Designing a minibinder against a DUF3471 domain-containing protein

The site on this DUF3471 domain-containing protein from Cytophagales posed a problem of mixed chemistry. Its strands presented aromatic and aliphatic side chains among polar ones, while the surrounding loops carried prolines and charges of both signs. A binder had to cover the greasy patches while finding partners for any polar groups it took out of water.

The target sequence was: MANSALHTTLFTAAGWLTAALLPAAAQGLPPALLPSFYATYQYTGYVVYEDSSAAPPTAVRGVGGTLTLRPDGTYEKHLSIVAPSGPHYFNQTGRFALAGDSIRFAFTDLKGSDVQRGTFRFDPATKRLTVSIIGYPSGNKGVYELVAAEPNATPAPKASRSKPTKKARR

The starting minibinder, 64 residues long, was: GVRIPKFLDLGNYRVLRIELNPDRDPSGEGEAPPGYQLVYLHVRYRDPEDEPEEIDILVEVPEQ

A model of the two together, with the target as the first chain:
């Protein structure tokens, strides 16, 4: 008769539950259950789409920096765009939440709290992450492409260390 | 051609308008590498009372 208190806690966490099963190509565990999803990613591209236009999307050059997603639900965004006048930085820290293929970033800065919303896709085979952020006006979006920087890329076991060292001296 | 969103949130900034580089570089020596175009984004940090800023970026120009 006293088992009801335990159930209530589970329902309040429904918003954190991810269900990435809809993209059947990634048959398997939802990304939130994959350890490789929680990593530091490198930004490799940024492309802007307009919903109402047949024109091709617009790619931005010089996109770099990192996005770190942690298992405790925190994140750090250190986006950079290198332009002729120098680098521009767009940094956020806060918390993220997953729901299906949706992702929500909540952060606080000197101007108060704000949220960015979008969708994501993670490919565990390639460790690529795509994050699509809803833009303005409605129907526009910005799509970031990222790839996990191996969290423990071990330079010591890199094959380049085994390059032929000429061994002897001359 | 170059397509640039009318309004895009760059994280902490909102894009207010976009200006192509040609009007600002009458020498014709734009700093864009081949295949790219320099644009100026006029942005505001998300408070309407913040002073607008200008950010340059390079965008890809489709072949043509």
């Amino acid at each position: 008769m006293a088992n009801s208190a335990l159930h209530t806690t589970l329902f309040t966490a429904a918003g954190w539950l991810t269900a990435a099963l809809l993209p059947a190509a990634a048959q398997g565990l939802p990304p939130a259950l994959l350890p490789s999803f929680y990593a530091t990613y490198q930004y490799t591209g940024y492309v802007v789409y307009e919903d109402s236009s047949a024109a091709p999307p617009t790619a931005v050059r010089g996109v770099g920096g990192t996005l770190t997603l942690r298992p405790d639900g925190t994140y750090e965004k250190h986006l950079s765009i290198v332009a002729p006048s120098g680098p521009h930085y767009f940094n956020q820290t806060g918390r993220f939440a997953l729901a299906g293929d949706s992702i929500r970033f909540a952060f606080t800065d000197l101007k108060g709290s704000d949220v960015q919303r979008g969708t994501f896709r993670f490919d565990p085979a390639t460790k690529r992450l795509t994050v699509s952020i809803i833009g303005y006006p409605s129907g526009n979006k910005g799509v970031y492409e990222l790839v996990a920087a191996e969290p423990n890329a071990t330079p010591a076991p890199k094959a380049s260390r085994s390059k032929p060292t000429k061994k002897a001296r001359r | 051609g170059v397509r640039i969103p009318k309004f895009l949130d760059l994280g902490n900034y909102r894009v207010l308008r976009i200006e192509l580089n040609p009007d600002r570089d009458p020498s014709g020596e734009g700093e864009a590498p081949p295949g790219y175009q320099l644009v100026y984004l006029h942005v505001r940090y998300r408070d309407p009372e913040d002073e607008p800023e200008e950010i340059d970026i390079l965008v890809e120009v489709p072949e043509q």

Every structure and outcome here reflects a computed view of the interface, not a laboratory measurement.

At the start, the binder's third strand paired with the target backbone, L58 with target R61 and E60 with target A59. In the binder's N-terminal loop, F7, L8 and L10 lay against aromatic target residues. Each trial modified the best design so far, and substitutions always name binder positions.

Trial 1 was K6E+L38Q. Binder K6, in the N-terminal loop, grazed target E50, Y136 and P137, while L38, on the binder's second strand, rested on target P84. The interface was predicted to be less stable, and the pair was discarded. No reliable pose emerged. An acid near target E50 or the loss of nonpolar packing could have been responsible, but the two were not separated.

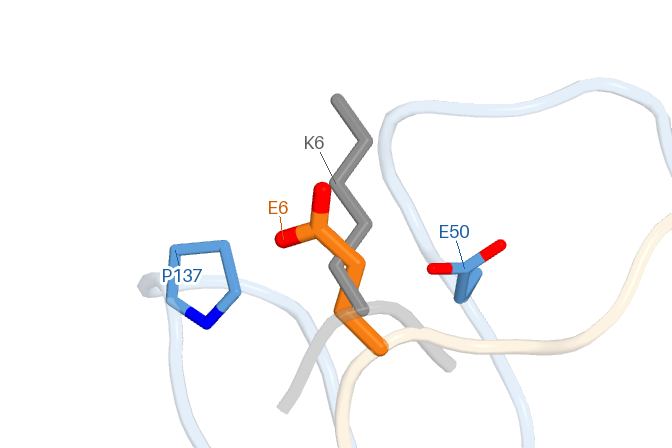
K6E beside target E50 and P137, with the old side chain in gray, the new one in orange and target residues in blue. These views use one predicted model apiece and draw its polar contacts as dashes; the text follows the consensus of the predictions, so the two can differ.

Trial 2, E31I, replaced a loop glutamate that had no persistent contact with the target. Predicted binding remained comparable, so the starting design stayed. Isoleucine found no partner either, suggesting that this side chain mattered little to the interface.

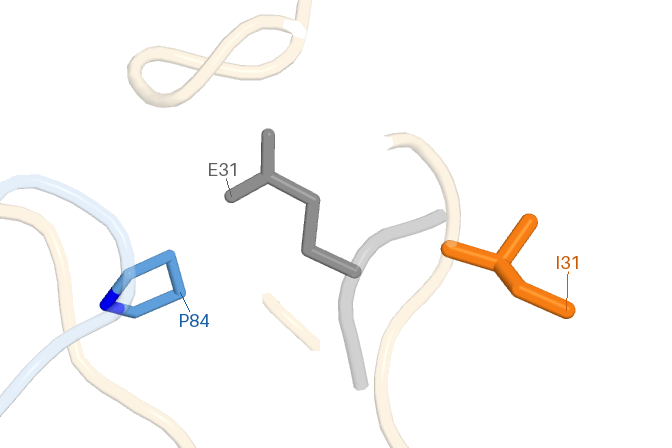
E31I, shown with target P84.

Trial 3, G11W+E31M, changed that glutamate again, along with a loop glycine that lightly touched target K77, Q92 and Q116. Against the best design so far, computed affinity was essentially unchanged, and neither substitution was kept. Tryptophan lay against those target residues plus L79 and F90, while methionine stayed unengaged. Binder R3 lost its bonds to target E50 and S53, and binder L8 left target Y46, so losses elsewhere may have cancelled the new packing.

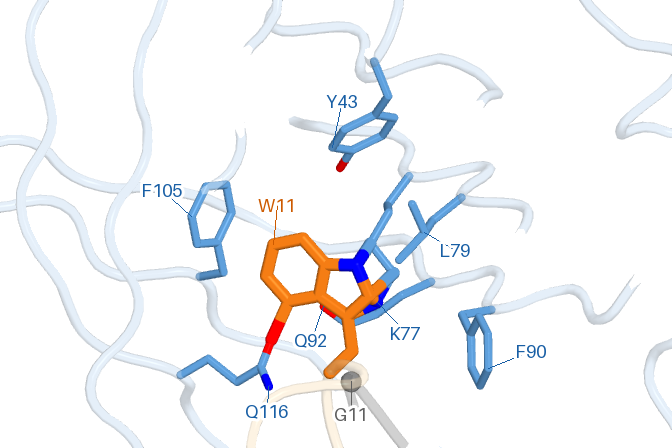
G11W among target K77, L79, F90, Q92 and Q116.

Trial 4 was N12F+I57G. The loop asparagine brushed target Q92, F107 and D109, and the third-strand isoleucine sat on target V60. With these substitutions, affinity was expected to fall sharply, and they were rejected. The binder could not be placed with confidence. Glycine removes a packing side chain and tends to destabilize strands, a plausible cause, although the bulky phenylalanine may have contributed.

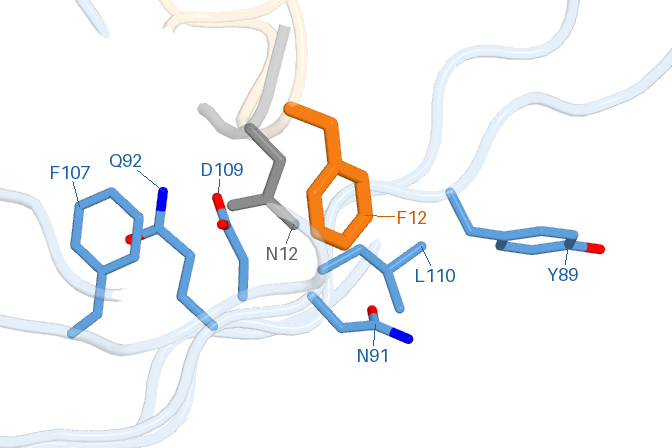
N12F with target residues including Q92, F107 and D109.

Trial 5 was F7V+D56S. Binder F7 met target Y136 through packing and a backbone hydrogen bond, while the third-strand aspartate hydrogen-bonded to target S85 and H88. The variant was dropped, being predicted to bind far worse. Its pose was uncertain. Both replacements were smaller and may have failed to reach the old partners, but neither could be blamed alone.

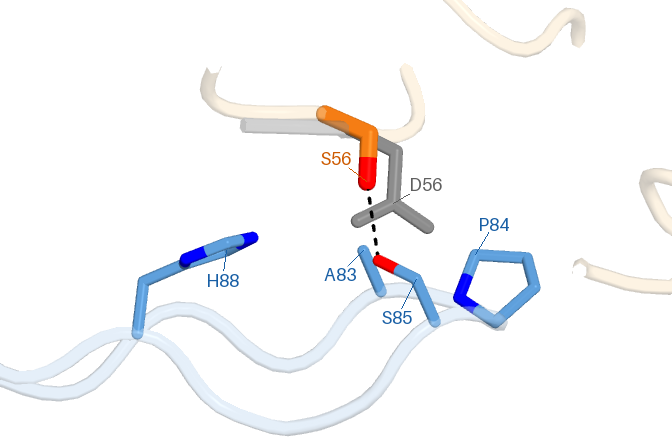
D56S beside target A83, P84, S85 and H88.

Trial 6, A32V, altered a loop alanine with no lasting target contact. The modelled interface was plausibly as stable as before, and alanine was retained. Valine also made no steady contact, so its extra nonpolar surface probably had nothing to cover.

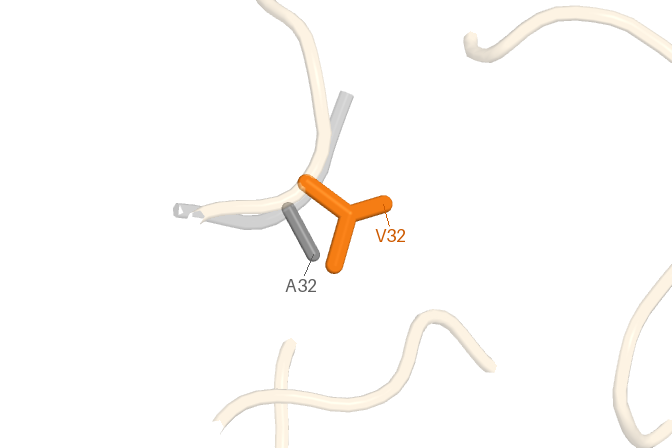
A32V, with no target residue close enough to be drawn.

Trial 7 was Y45L+V59E. The second-strand tyrosine hydrogen-bonded to target D109 and leaned on target K111, and the third-strand valine packed against target T58. Predicted binding deteriorated greatly, and the pair was set aside. There was no dependable pose to inspect. Leucine lacks tyrosine's hydroxyl, and glutamate is costly to bury where a valine sat, so either change could have hurt.

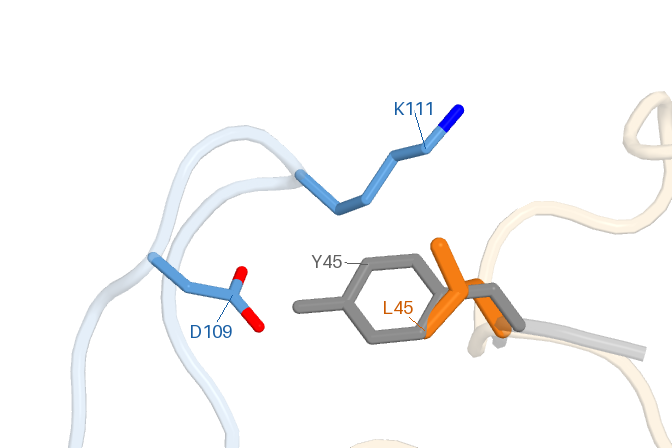
Y45L beside target D109 and K111.

Trial 8, L10W, enlarged a loop residue that rested on target F90. The variant showed no appreciable change in predicted affinity and was not adopted. Tryptophan reached target Y46, L79 and I81 as well as F90. Binder D9 and N12 gained hydrogen bonds to target Q116 and D114, respectively, but binder L8 left target V48. The patch apparently had room for a larger ring without rewarding it.

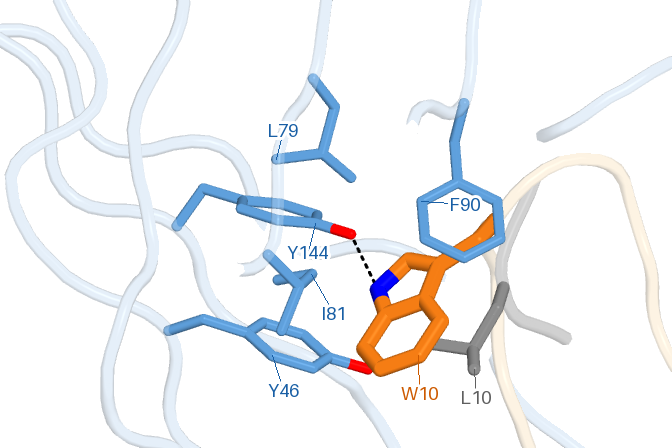
L10W among target Y46, L79, I81, F90 and Y144.

Trial 9, E63R, reversed a charge in the binder's C-terminal loop, where glutamate had no stable target partner. Affinity was predicted to rise greatly, and this became the best design so far. Arginine had no stable partner either, but the pose shifted. Binder F7 gained packing against target N140 and K141, and binder V15 gained a backbone hydrogen bond to target Y136. Binder L8 left target Y46 and V48, and binder Y36 left target R61. Longer-range electrostatics may have favored the new pose, since direct contacts at position 63 offered no explanation.

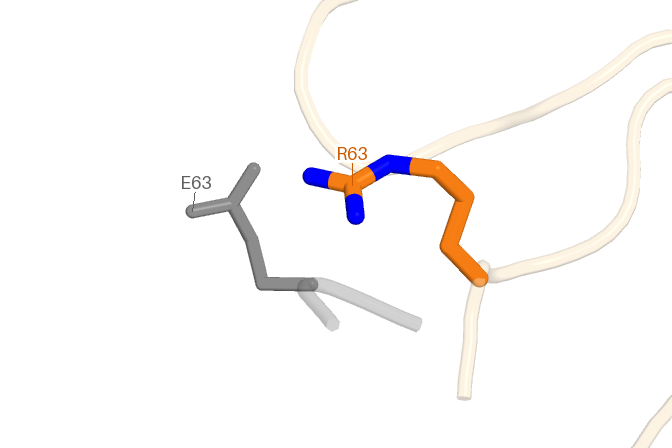
E63R, with the old binder laid onto the new pose and no target residue near enough to be drawn.

Trial 10 was L38R+E60L. Binder L38 now grazed target R61, while binder E60 formed a salt bridge with that arginine and paired with the backbone of target A59. This variant was dropped for weaker predicted binding. Leucine preserved the backbone bond and packing but lost the salt bridge, and the new arginine lay close to target R61. Together the substitutions probably made the surroundings of that positive charge less favorable.

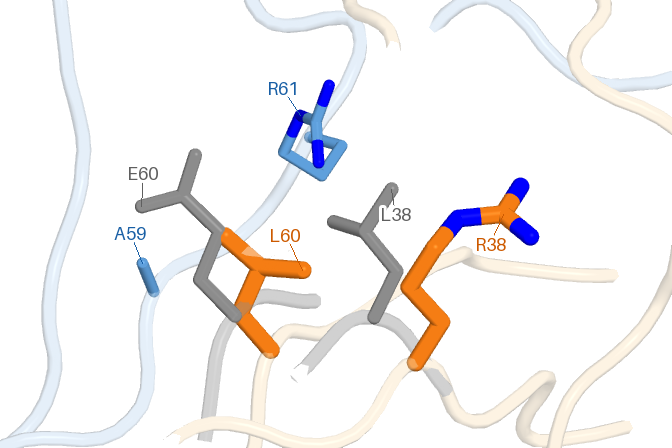
L38R+E60L beside target A59 and R61.

Trial 11, K6D, changed the loop lysine that skimmed target E50, Y136, P137 and N140. The computed interface was far less stable, so lysine stayed. Aspartate made a backbone hydrogen bond to target E50 but brought its own negative charge close to that acid, and contacts elsewhere rearranged. Repulsion was a likely cause, consistent with the earlier variant containing K6E.

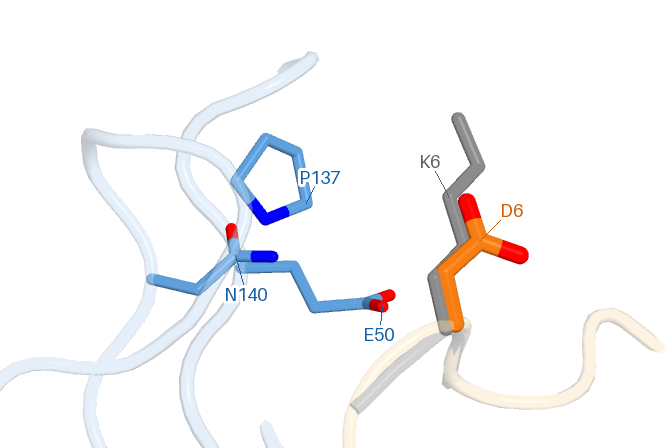
K6D beside target E50, P137 and N140.

Trial 12, L58Y, replaced the third-strand leucine that packed against target R61 and paired with its backbone. Modelled binding deteriorated severely, and the substitution was rejected. Tyrosine kept both interactions and reached target P84, but the pose shifted, binder R24 lost that proline, and binder V15 lost its bond to target Y136. The larger ring may have disturbed the fit more than its added contact could repay.

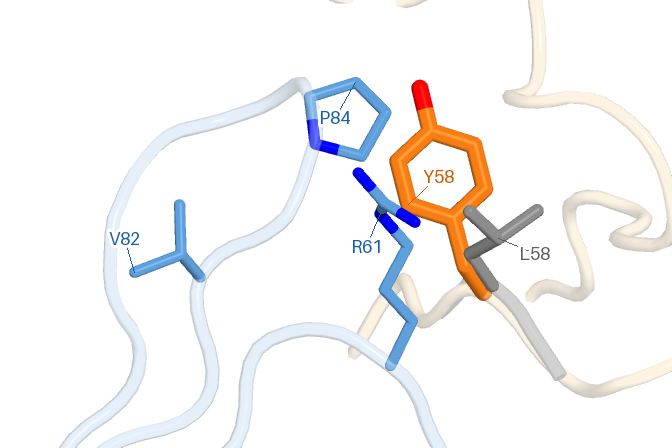
L58Y beside target R61, V82 and P84.

Trial 13 was V2P+Y36K. The N-terminal valine had no regular target contact, and the second-strand tyrosine only brushed target P56 and P57. Compared with the best design so far, the variant gained predicted affinity, and both substitutions were carried forward with E63R. Proline remained unengaged, and lysine just reached target P57. Binder N12 and I55 gained packing against target Q92 and F90, respectively, while binder V15 lost its bond to target Y136. The benefit seemed indirect and could not be assigned to either substitution.

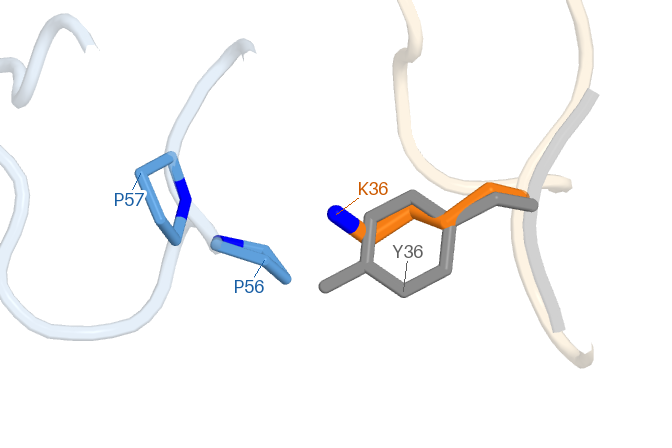
Y36K beside target P56 and P57.

Trial 14 was Y40M+E60L. The second-strand tyrosine lay on target P84, and the glutamate still held target A59 and R61. With this pair, affinity was expected to fall steeply, so it went no further. Methionine kept the proline contact and leucine kept the backbone bond, but the salt bridge disappeared. The pose shifted, and binder D9 lost polar links to target K77 and Y144. The missing charge at binder position 60 was again a suspect, though not an isolated one.

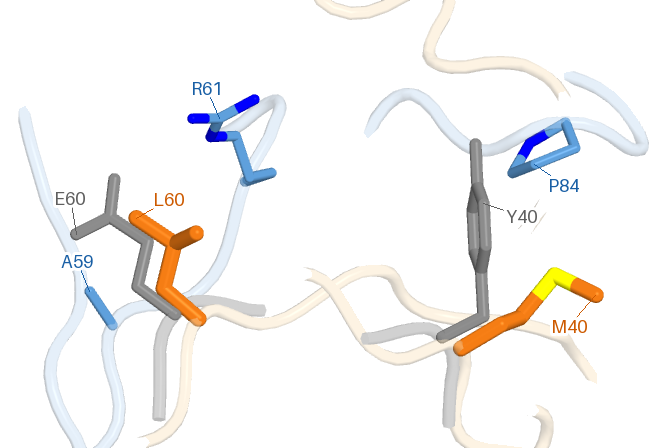
Y40M+E60L with target A59, R61 and P84.

Trial 15, L58F, returned to the leucine lying against target R61. The variant was predicted to bind worse and was dropped. Phenylalanine kept the same backbone bond and packing, so the contacts did not explain the loss. Taken with L58Y, the result suggested that leucine suited this position better than an aromatic ring, with or without a hydroxyl.

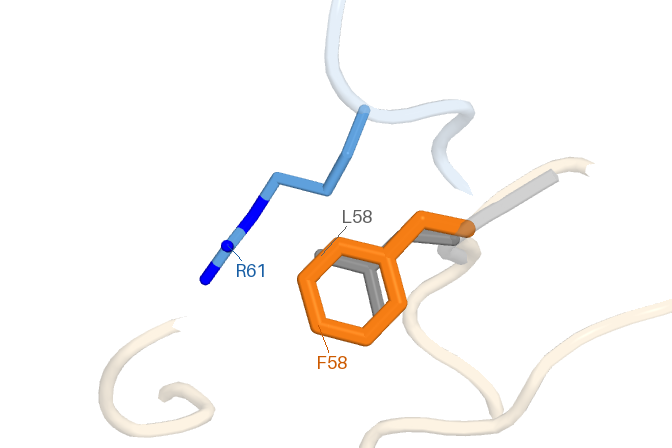
L58F beside target R61.

Trial 16 was E60T+P62R, both on the third strand. The glutamate engaged target A59 and R61, and the proline rested on target P56. The interface was predicted to be much less stable, and neither change was kept. Threonine retained only the backbone bond to target A59, arginine still met target P56, and the pose shifted. Losing the salt bridge probably mattered, although losing proline's rigidity could also have contributed.

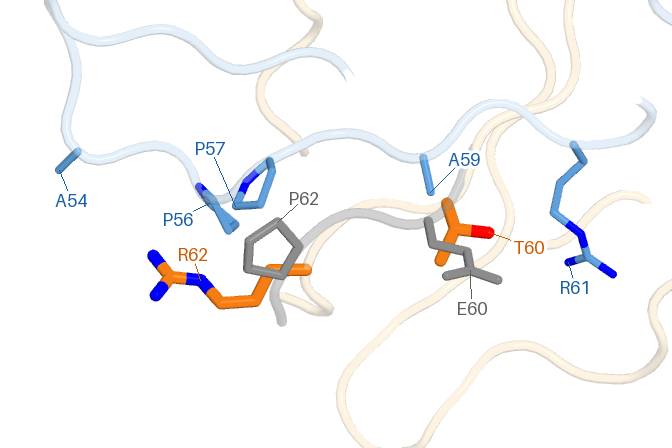
E60T+P62R with target A54, P56, P57, A59 and R61.

Trial 17, E53K, reversed the charge of a third-strand glutamate that made no sustained target contact. Predicted binding improved, and the substitution was kept. Lysine made no sustained contact either. Binder L8 and D9 gained packing against target Y46 and I133, respectively, and binder Y13 hydrogen-bonded to the backbone of target N91. Salt bridges to target E50 and K77 were lost, as was the packing of binder F7 on target Y136. An indirect effect of charge was plausible, but the contacts did not establish it.

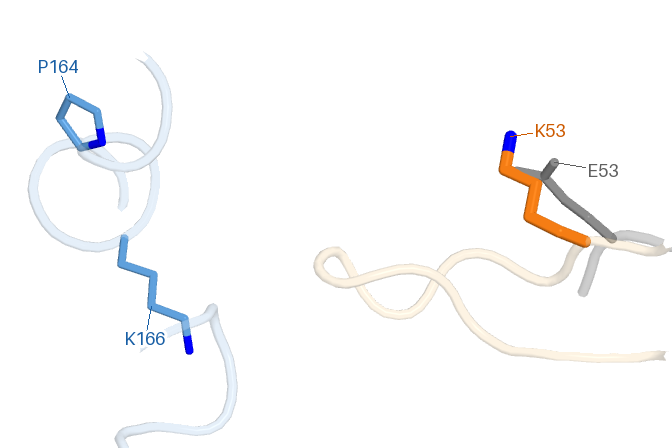
E53K, shown with target P164 and K166.

The best design overall carried V2P+Y36K+E53K+E63R. It had a confidently modelled interface and was predicted to bind far better than the start. Its sequence was: GPRIPKFLDLGNYRVLRIELNPDRDPSGEGEAPPGKQLVYLHVRYRDPEDEPKEIDILVEVPRQ

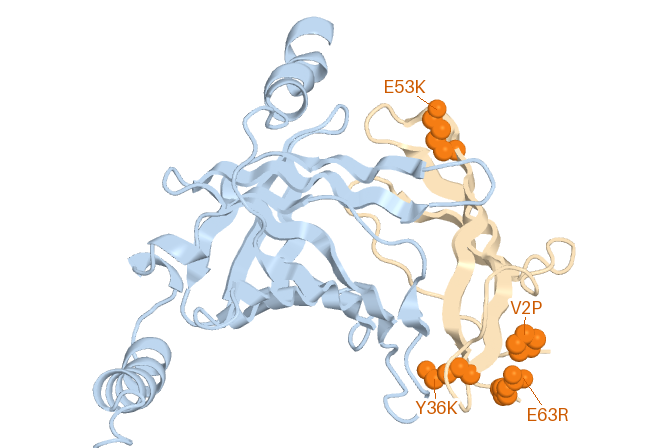
The whole final complex, with the target in pale blue, the binder in pale orange and side chains that differ from the start as orange spheres.

The predictions favored a binder whose third strand paired with the backbone of target A59 and R61. Binder position 58 did best with leucine, and position 60 with a glutamate able to form a salt bridge to target R61, although that glutamate was never replaced alone. Nonpolar side chains covered much of the remaining site: binder I55 and I57 on target I81, binder V59 on target T58 and V60, binder F7 on target V48, N140 and K141, and binder L10, Y13 and Y45 around target F90. Binder D9 added hydrogen bonds to target Q116 and Y144. Most of these roles were inferred from the modelled structure or from paired substitutions.

The predictions disfavored an acid at binder position 6 near target E50 and an aromatic ring at binder position 58. They also disfavored pairs of substitutions that put a positive charge beside target R61 or stripped nonpolar side chains from the third strand. Tryptophan at binder position 10 or 11 added contacts without a predicted gain. Every accepted step made the binder more positive at a position with little or no direct contact, so the predictions favored preserving the strand pairing and nonpolar packing while adjusting charge around their edges.